# Reading a minibinder interface on an MbtH domain protein

Target, an MbtH domain protein from unclassified Hyphomicrobiales: MSDLVQFLCKGDHPVEASSRHKTREALKERIADGHVQIKFTDTRGGTEIGVPVDRNRSDLRGIENDNGSAEIKLVGDLTLDYVPVTCFARIDLATLQGEGHLEVR

Starting minibinder, 76 residues: NEEFKKEFKEGELYDIAKLAKKLFAKKYGVPDDYEVKSVYKNEEGQLYVLFASKKGSPKEYTFIFDKNANLLEVKQ

This is the structural model for those sequences.
């Protein structure tokens, strides 16, 4: 199994919601499009993935309902290095940074 | 597609998926039967776009681009 996937499955890793425009509004637009770009920053050169938003497993109320929550919880399934995985990420809405990890499916 | 390459920026992975969709349609002729299942950038800066069948076929295609959006390889 990919060494990168194994690394990202162990523990929590720093992430950022990466995009050309690092704003809460841009993140909201990406969520409406159905996918969010997440960067794991503790790998060589960083690892960027497009995470399809699973609305049944995600908690997006902090950004969609503007309810004062400081964060969102993003969950989505993808394939990284030919390994089917689920990405879990908690993103602070003030900084657009947080923690995340992968789980092998 | 030099115009797409000029517009591609590191922070916008979905732009490479748009290029890959165009190349998929040109090469295989049946773009509506496939969807982009995964997009990512590896540690070396290579960009991966995985296509999976919407019609139940187990066949998948992986388009691999360098950091400048030049197509390096298509794996099946």
């Amino acid at each position: 199994m990919s060494d990168l996937v194994q690394f990202l499955c162990k523990g929590d890793h720093p992430v950022e919601a990466s995009s050309r425009h690092k704003t809460r509004e841009a993140l909201k637009e990406r969520i409406a499009d159905g996918h969010v770009q997440i960067k794991f920053t503790d790998t060589r050169g960083g690892t960027e993935i497009g995470v399809p938003v699973d609305r049944n497993r995600s908690d997006l109320r902090g950004i969609e309902n503007d309810n004062g929550s400081a964060e969102i919880k993003l969950v989505g399934d993808l394939t990284l290095d030919y390994v089917p995985v689920t990405c879990f990420a908690r993103i602070d809405l003030a900084t657009l940074q947080g923690e995340g990890h992968l789980e092998v499916r | 597609n030099e115009e797409f390459k000029k517009e591609f920026k590191e922070g916008e992975l979905y732009d490479i998926a748009k290029l890959a969709k165009k190349l998929f349609a040109k090469k295989y002729g049946v773009p509506d039967d496939y969807e982009v299942k995964s997009v990512y950038k590896n540690e070396e800066g290579q960009l991966y776009v995985l296509f999976a069948s919407k019609k139940g076929s187990p066949k998948e295609y992986t388009f691999i681009f360098d950091k400048n959006a030049n197509l390096l390889e298509v794996k099946q």

The site centers on the target's strands at H35, Q37, T47 to P52 and L78 to L80, bordered by R20, R30, R44, D81 and Y82. Every structure and binding outcome here is computed, not measured. Each round makes two binder substitutions in the reference, the best design so far.

## Round 1: D to E at position 15, K to A at position 75

D15 forms a salt bridge with the target's R20, and K75 grazes its Y82. Is the effect on affinity enhancing, neutral or detrimental?

Result: Strongly detrimental, by prediction. No reliable pose emerges, and the contacts do not explain why such mild changes cost so much.

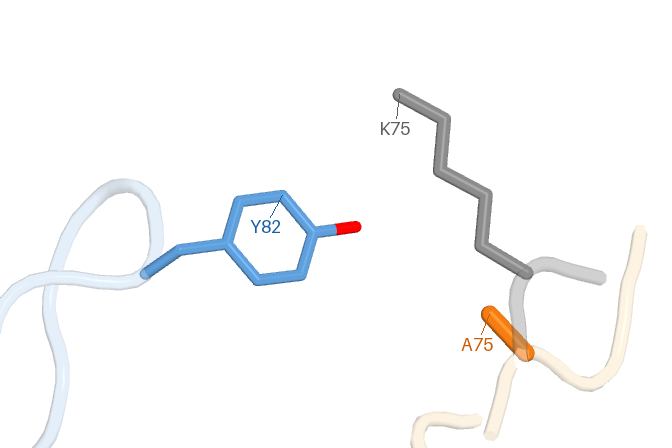
K to A at position 75 near the target's Y82, with old side chains gray, new ones orange and target residues blue. Throughout, dashed lines are the polar contacts of just the one model drawn; some don't hold up in repeat predictions, and the text doesn't count them.

## Round 2: E to G at position 12, L to D at position 13

E12 hydrogen-bonds to the backbone of the target's R20, while L13 rests against its Q37, E48 and I49. Does this variant lose affinity?

Result: Yes, predicted affinity is lost. The pose is uncertain, but aspartate probably suits neither the target's nonpolar I49 nor its acidic E48.

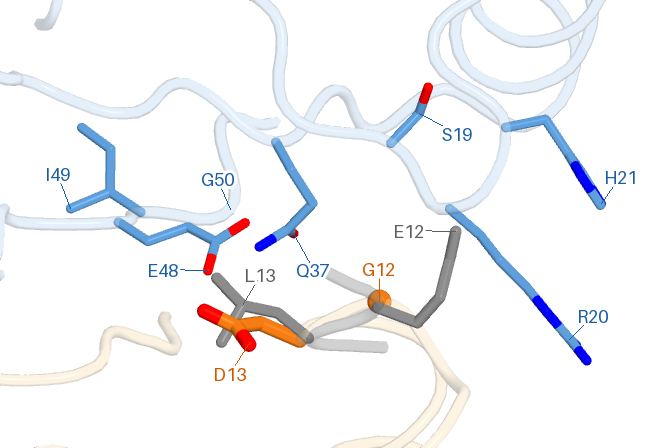
Both substitutions, near the target's R20, Q37, E48 and I49.

## Round 3: E to D at position 12, T to W at position 62

E12 lies against the target's R20, and T62 skims its Y82. Tighter or looser binding?

Result: Tighter in the model, and this becomes the reference. D12 forms a salt bridge with the target's R30, and W62 covers its T79 and Y82. Either the charge pair or the broad ring could supply the gain.

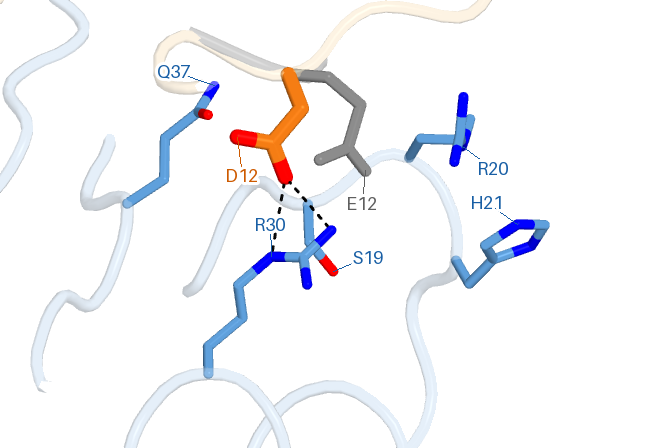
E to D at position 12, near the target's R20 and R30.

## Round 4: V to F at position 39, Y to K at position 40

V39 pairs backbones with the target's G50. Y40 lies on the target's I49 and L80 and hydrogen-bonds to its D81. Before we order this variant, does it hurt binding?

Result: Yes, predicted binding suffers badly, with no dependable pose. Lysine could pair with D81, but likely cannot replace a ring on nonpolar surface.

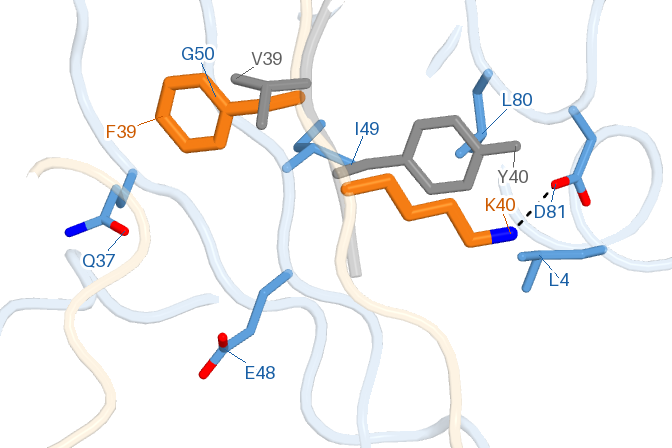
Both substitutions, near the target's I49, G50, L80 and D81.

## Round 5: L to E at position 13, Y to E at position 48

L13 sits beside the target's E48 and I49, and the binder's Y48 brushes the target's Y82. Does binding rise?

Result: No, computed binding falls sharply, and the placement is unreliable. An acid at 13 may again be repelled, though replacing Y48 could also disturb the binder's fold.

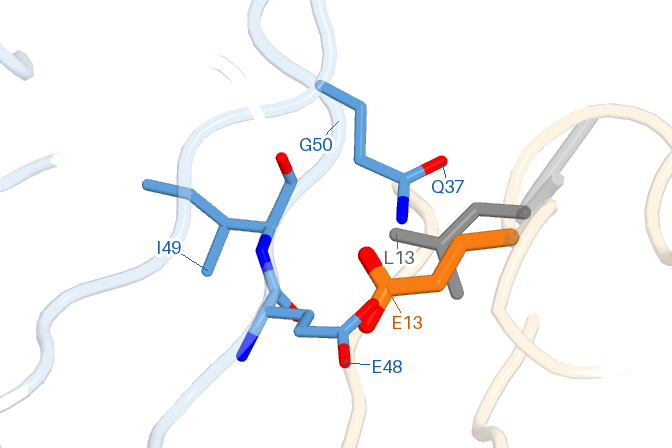
L to E at position 13, laid onto the earlier pose near the target's Q37, E48 and I49.

## Round 6: K to R at position 41, E to Y at position 43

K41 pairs backbones with the target's E48, and E43 touches its T43 and R44. Do these substitutions reduce affinity?

Result: No, predicted affinity stays about the same, so the reference stands. R41 adds a salt bridge to E48, while Y43 leans on R44 without the former hydrogen bond to its backbone. Gains and losses may cancel.

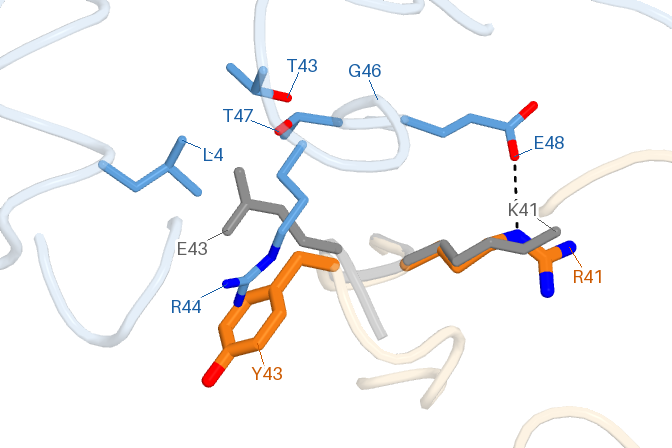
Both substitutions, near the target's T43, R44 and E48.

## Round 7: Y to Q at position 40, E to N at position 43

Y40 spans the target's I49, L80 and D81, and E43 meets its R44. Enhancing, neutral or detrimental?

Result: Severely detrimental in the model, leaving no trustworthy pose. Glutamine can hydrogen-bond, but probably covers too little nonpolar surface. The lost charge at 43 may contribute.

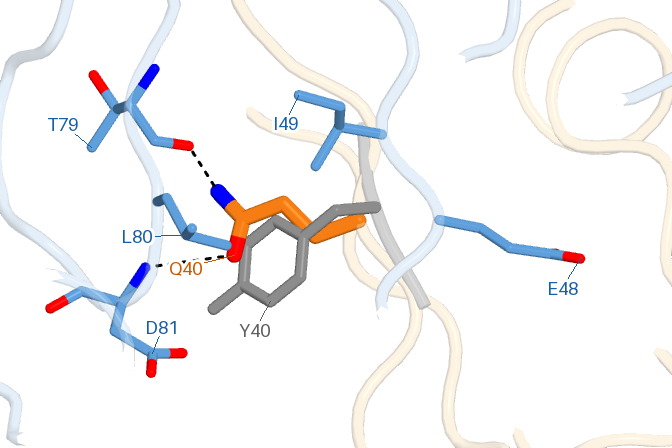
Y to Q at position 40, near the target's I49, L80 and D81.

## Round 8: D to Y at position 12, Y to S at position 14

D12 pairs with the target's R30. Y14 lies on the target's H35 and G50 and hydrogen-bonds to its V51 backbone. Is affinity lost?

Result: Yes, predicted affinity drops. Y12 only grazes Q37, and S14 only grazes R30. Losing both a salt bridge and a well-seated ring is the likely cause.

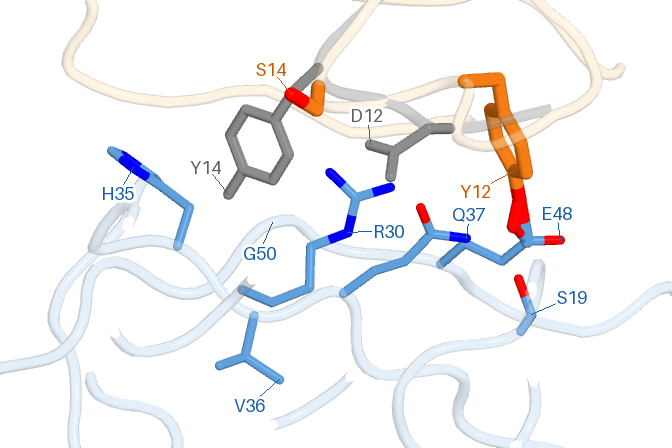
Both substitutions, near the target's R30, H35, Q37 and G50.

## Round 9: D to P at position 15, K to R at position 37

In this reference, D15 and K37 make only glancing contact with the target's R20 and L78, respectively. Tighter or looser?

Result: Much looser, by prediction, with no settled pose. Those faint contacts explain little, but proline lacks a backbone NH and may distort the binder's second helix.

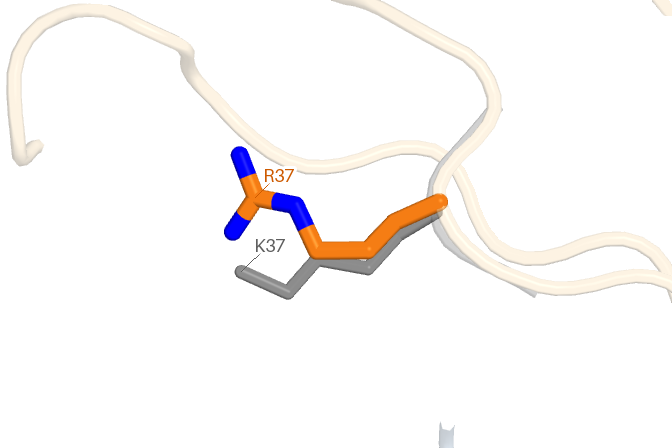
K to R at position 37, with no target residue near enough to draw.

## Round 10: S to W at position 38, E to L at position 44

S38 hydrogen-bonds to the backbone of the target's T79, and the binder's E44 forms a salt bridge with the target's R44. Would ordering this pair cost us binding?

Result: Yes, modelled binding suffers heavily, and the pose is doubtful. Tryptophan may crowd a spot that fits serine, while leucine cannot keep the charge pair.

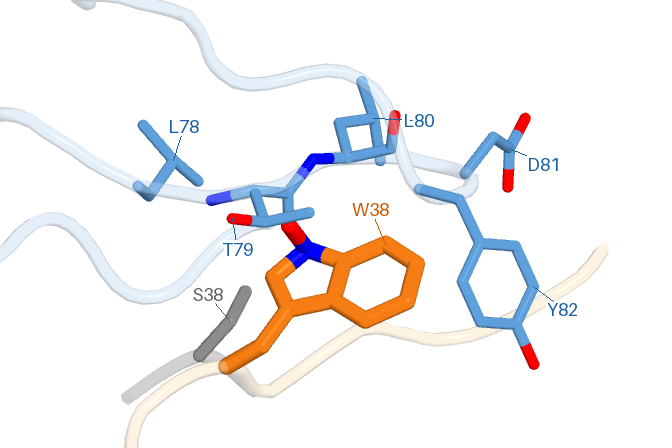
S to W at position 38, near the target's L78 to Y82.

## Round 11: Y to E at position 40, E to N at position 43

Y40 bonds to the target's D81, and E43 to the backbone of its R44. Does binding rise?

Result: No, predicted binding falls steeply, without a credible pose. Glutamate removes the ring and probably repels D81. All three replacements for Y40 fare badly, though each comes with another substitution.

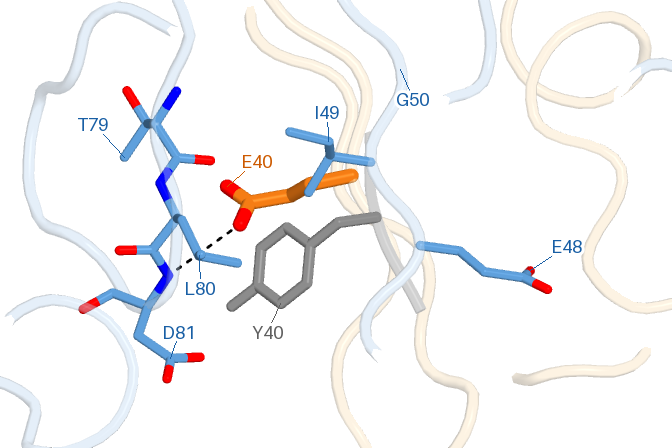
Y to E at position 40, near the target's I49, L80 and D81.

## Round 12: Y to L at position 14, E to M at position 44

Y14 contacts the target's H35, G50 and V51, while E44 pairs with its R44. Is affinity reduced?

Result: Yes, computed affinity is reduced. L14 touches R30 and H35, M44 finds no lasting partner, and the binder's Y40 and E43 each lose a hydrogen bond. Nonpolar bulk alone seems a poor replacement here.

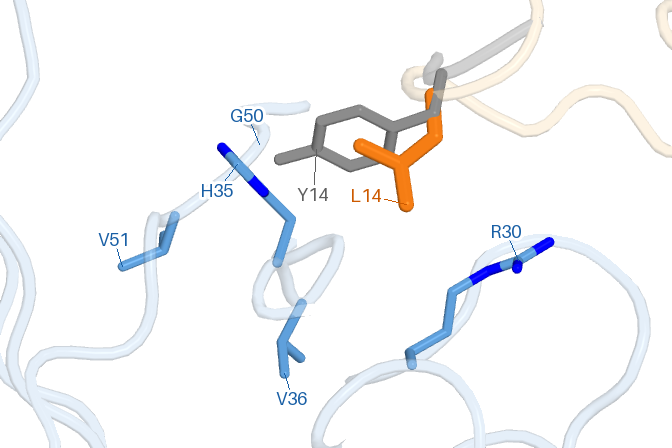
Y to L at position 14, near the target's R30, H35 and G50.

## Round 13: L to H at position 13, V to G at position 39

L13 nestles against the target's I49, and V39 pairs with its G50. Enhancing, neutral or detrimental?

Result: Highly detrimental, as modelled, with no convincing pose. Histidine is more polar than leucine, and flexible glycine may loosen the binder's pairing strand.

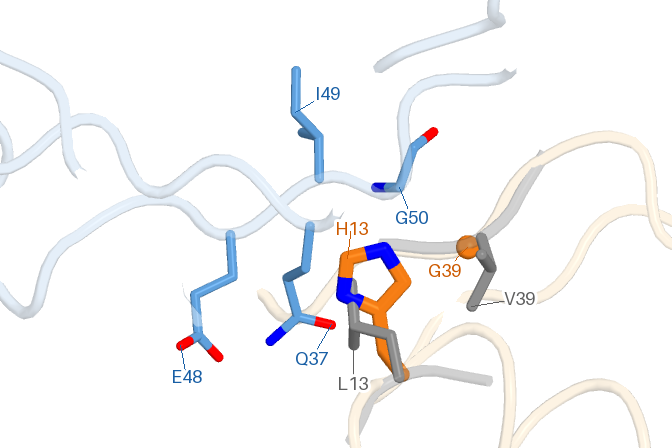
Both substitutions, near the target's Q37, I49 and G50.

## Round 14: F to Y at position 24, E to D at position 43

F24 has no lasting target contact, and E43 touches the target's T43 and R44. Does the variant lose affinity?

Result: No, it gains substantially in predicted affinity and becomes the reference. Y24 still makes no steady contact, and D43 rests on R44. Elsewhere, D15 gains a salt bridge with the target's R30, and D12 reaches its S19 and R20 backbone, while S38 and K41 lose some packing. A subtle repositioning may be responsible, but neither substitution can be credited alone.

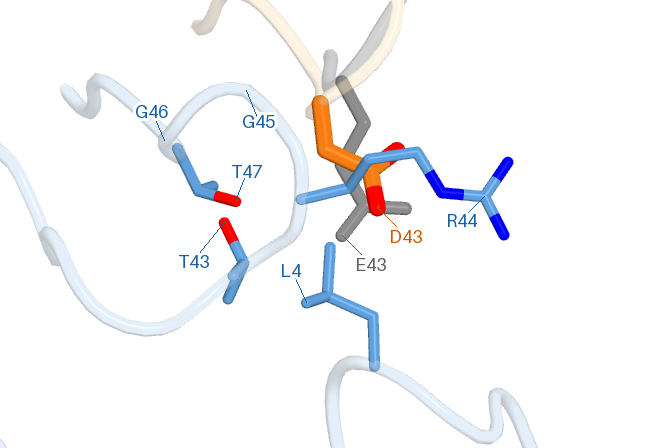
E to D at position 43, near the target's T43 and R44.

## Round 15: K to F at position 41, D to N at position 43

K41 pairs backbones with the target's E48, and D43 rests on its R44. Tighter or looser?

Result: Looser, by prediction. F41 keeps the backbone bond and lies against E48, but N43 merely skims R44 to T47. Removing charges that complement the target may be the cost.

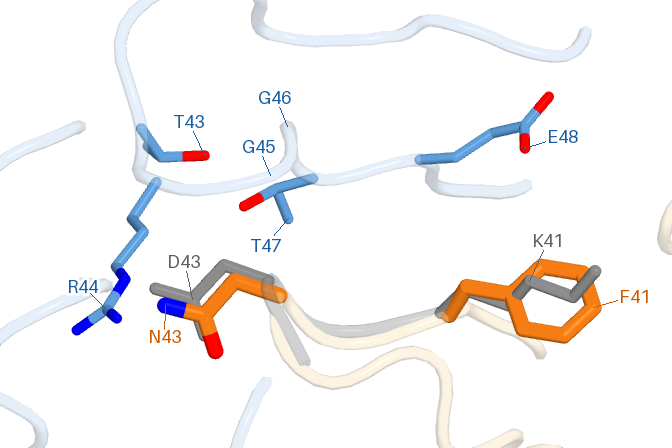
Both substitutions, near the target's R44 and E48.

## Round 16: D to N at position 12, L to K at position 13

D12 engages the target's S19, R20 and R30, and L13 its Q37, E48 and I49. Before we order it, does this pair hurt binding?

Result: Yes, predicted binding suffers greatly. N12 touches R30 without a salt bridge, and K13 gains one with E48 but leaves I49. The new charge pair apparently cannot repay those losses.

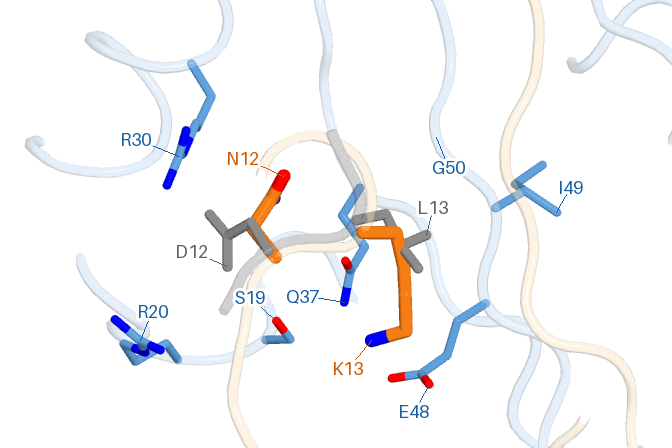
Both substitutions, near the target's R30, E48 and I49.

## The best design

The best design comes from round 14 and carries E to D at position 12, F to Y at position 24, E to D at position 43 and T to W at position 62. Its modelled interface is confident, and its predicted binding far exceeds that of the start.

Final sequence: NEEFKKEFKEGDLYDIAKLAKKLYAKKYGVPDDYEVKSVYKNDEGQLYVLFASKKGSPKEYWFIFDKNANLLEVKQ

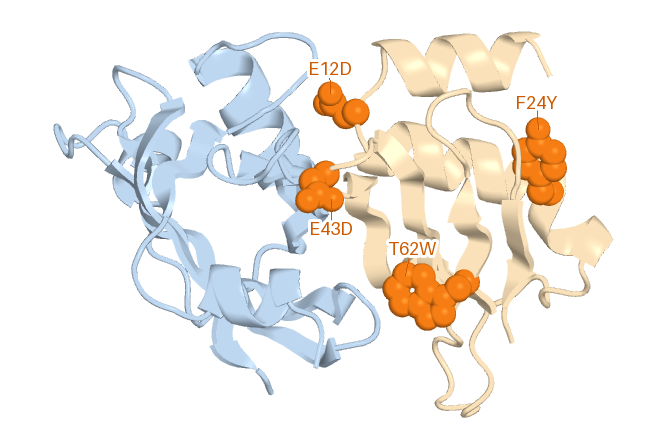
The final complex, with the target pale blue, the binder pale orange and changed side chains as orange spheres.

## What this target wants

The predictions favor a binder strand that pairs with the target's G50 and E48 through V39 and K41. Beside it, they favor a small hydrogen-bonding residue at 38 and tyrosine at 40, covering the target's I49 and L80 while bonding to its D81. Leucine at 13 suits the target's I49, tyrosine at 14 its H35 and G50, and tryptophan at 62 its T79 and Y82. Around the edge, aspartates at 12 and 15 face the target's R30, and another at 43 meets its R44.

The predictions disfavor polar or charged residues at 13, losing the ring at 14 or 40, proline at 15, bulk at 38, glycine or phenylalanine at 39, and nonpolar residues at 44. Because every substitution comes paired with another, each preference remains an inference.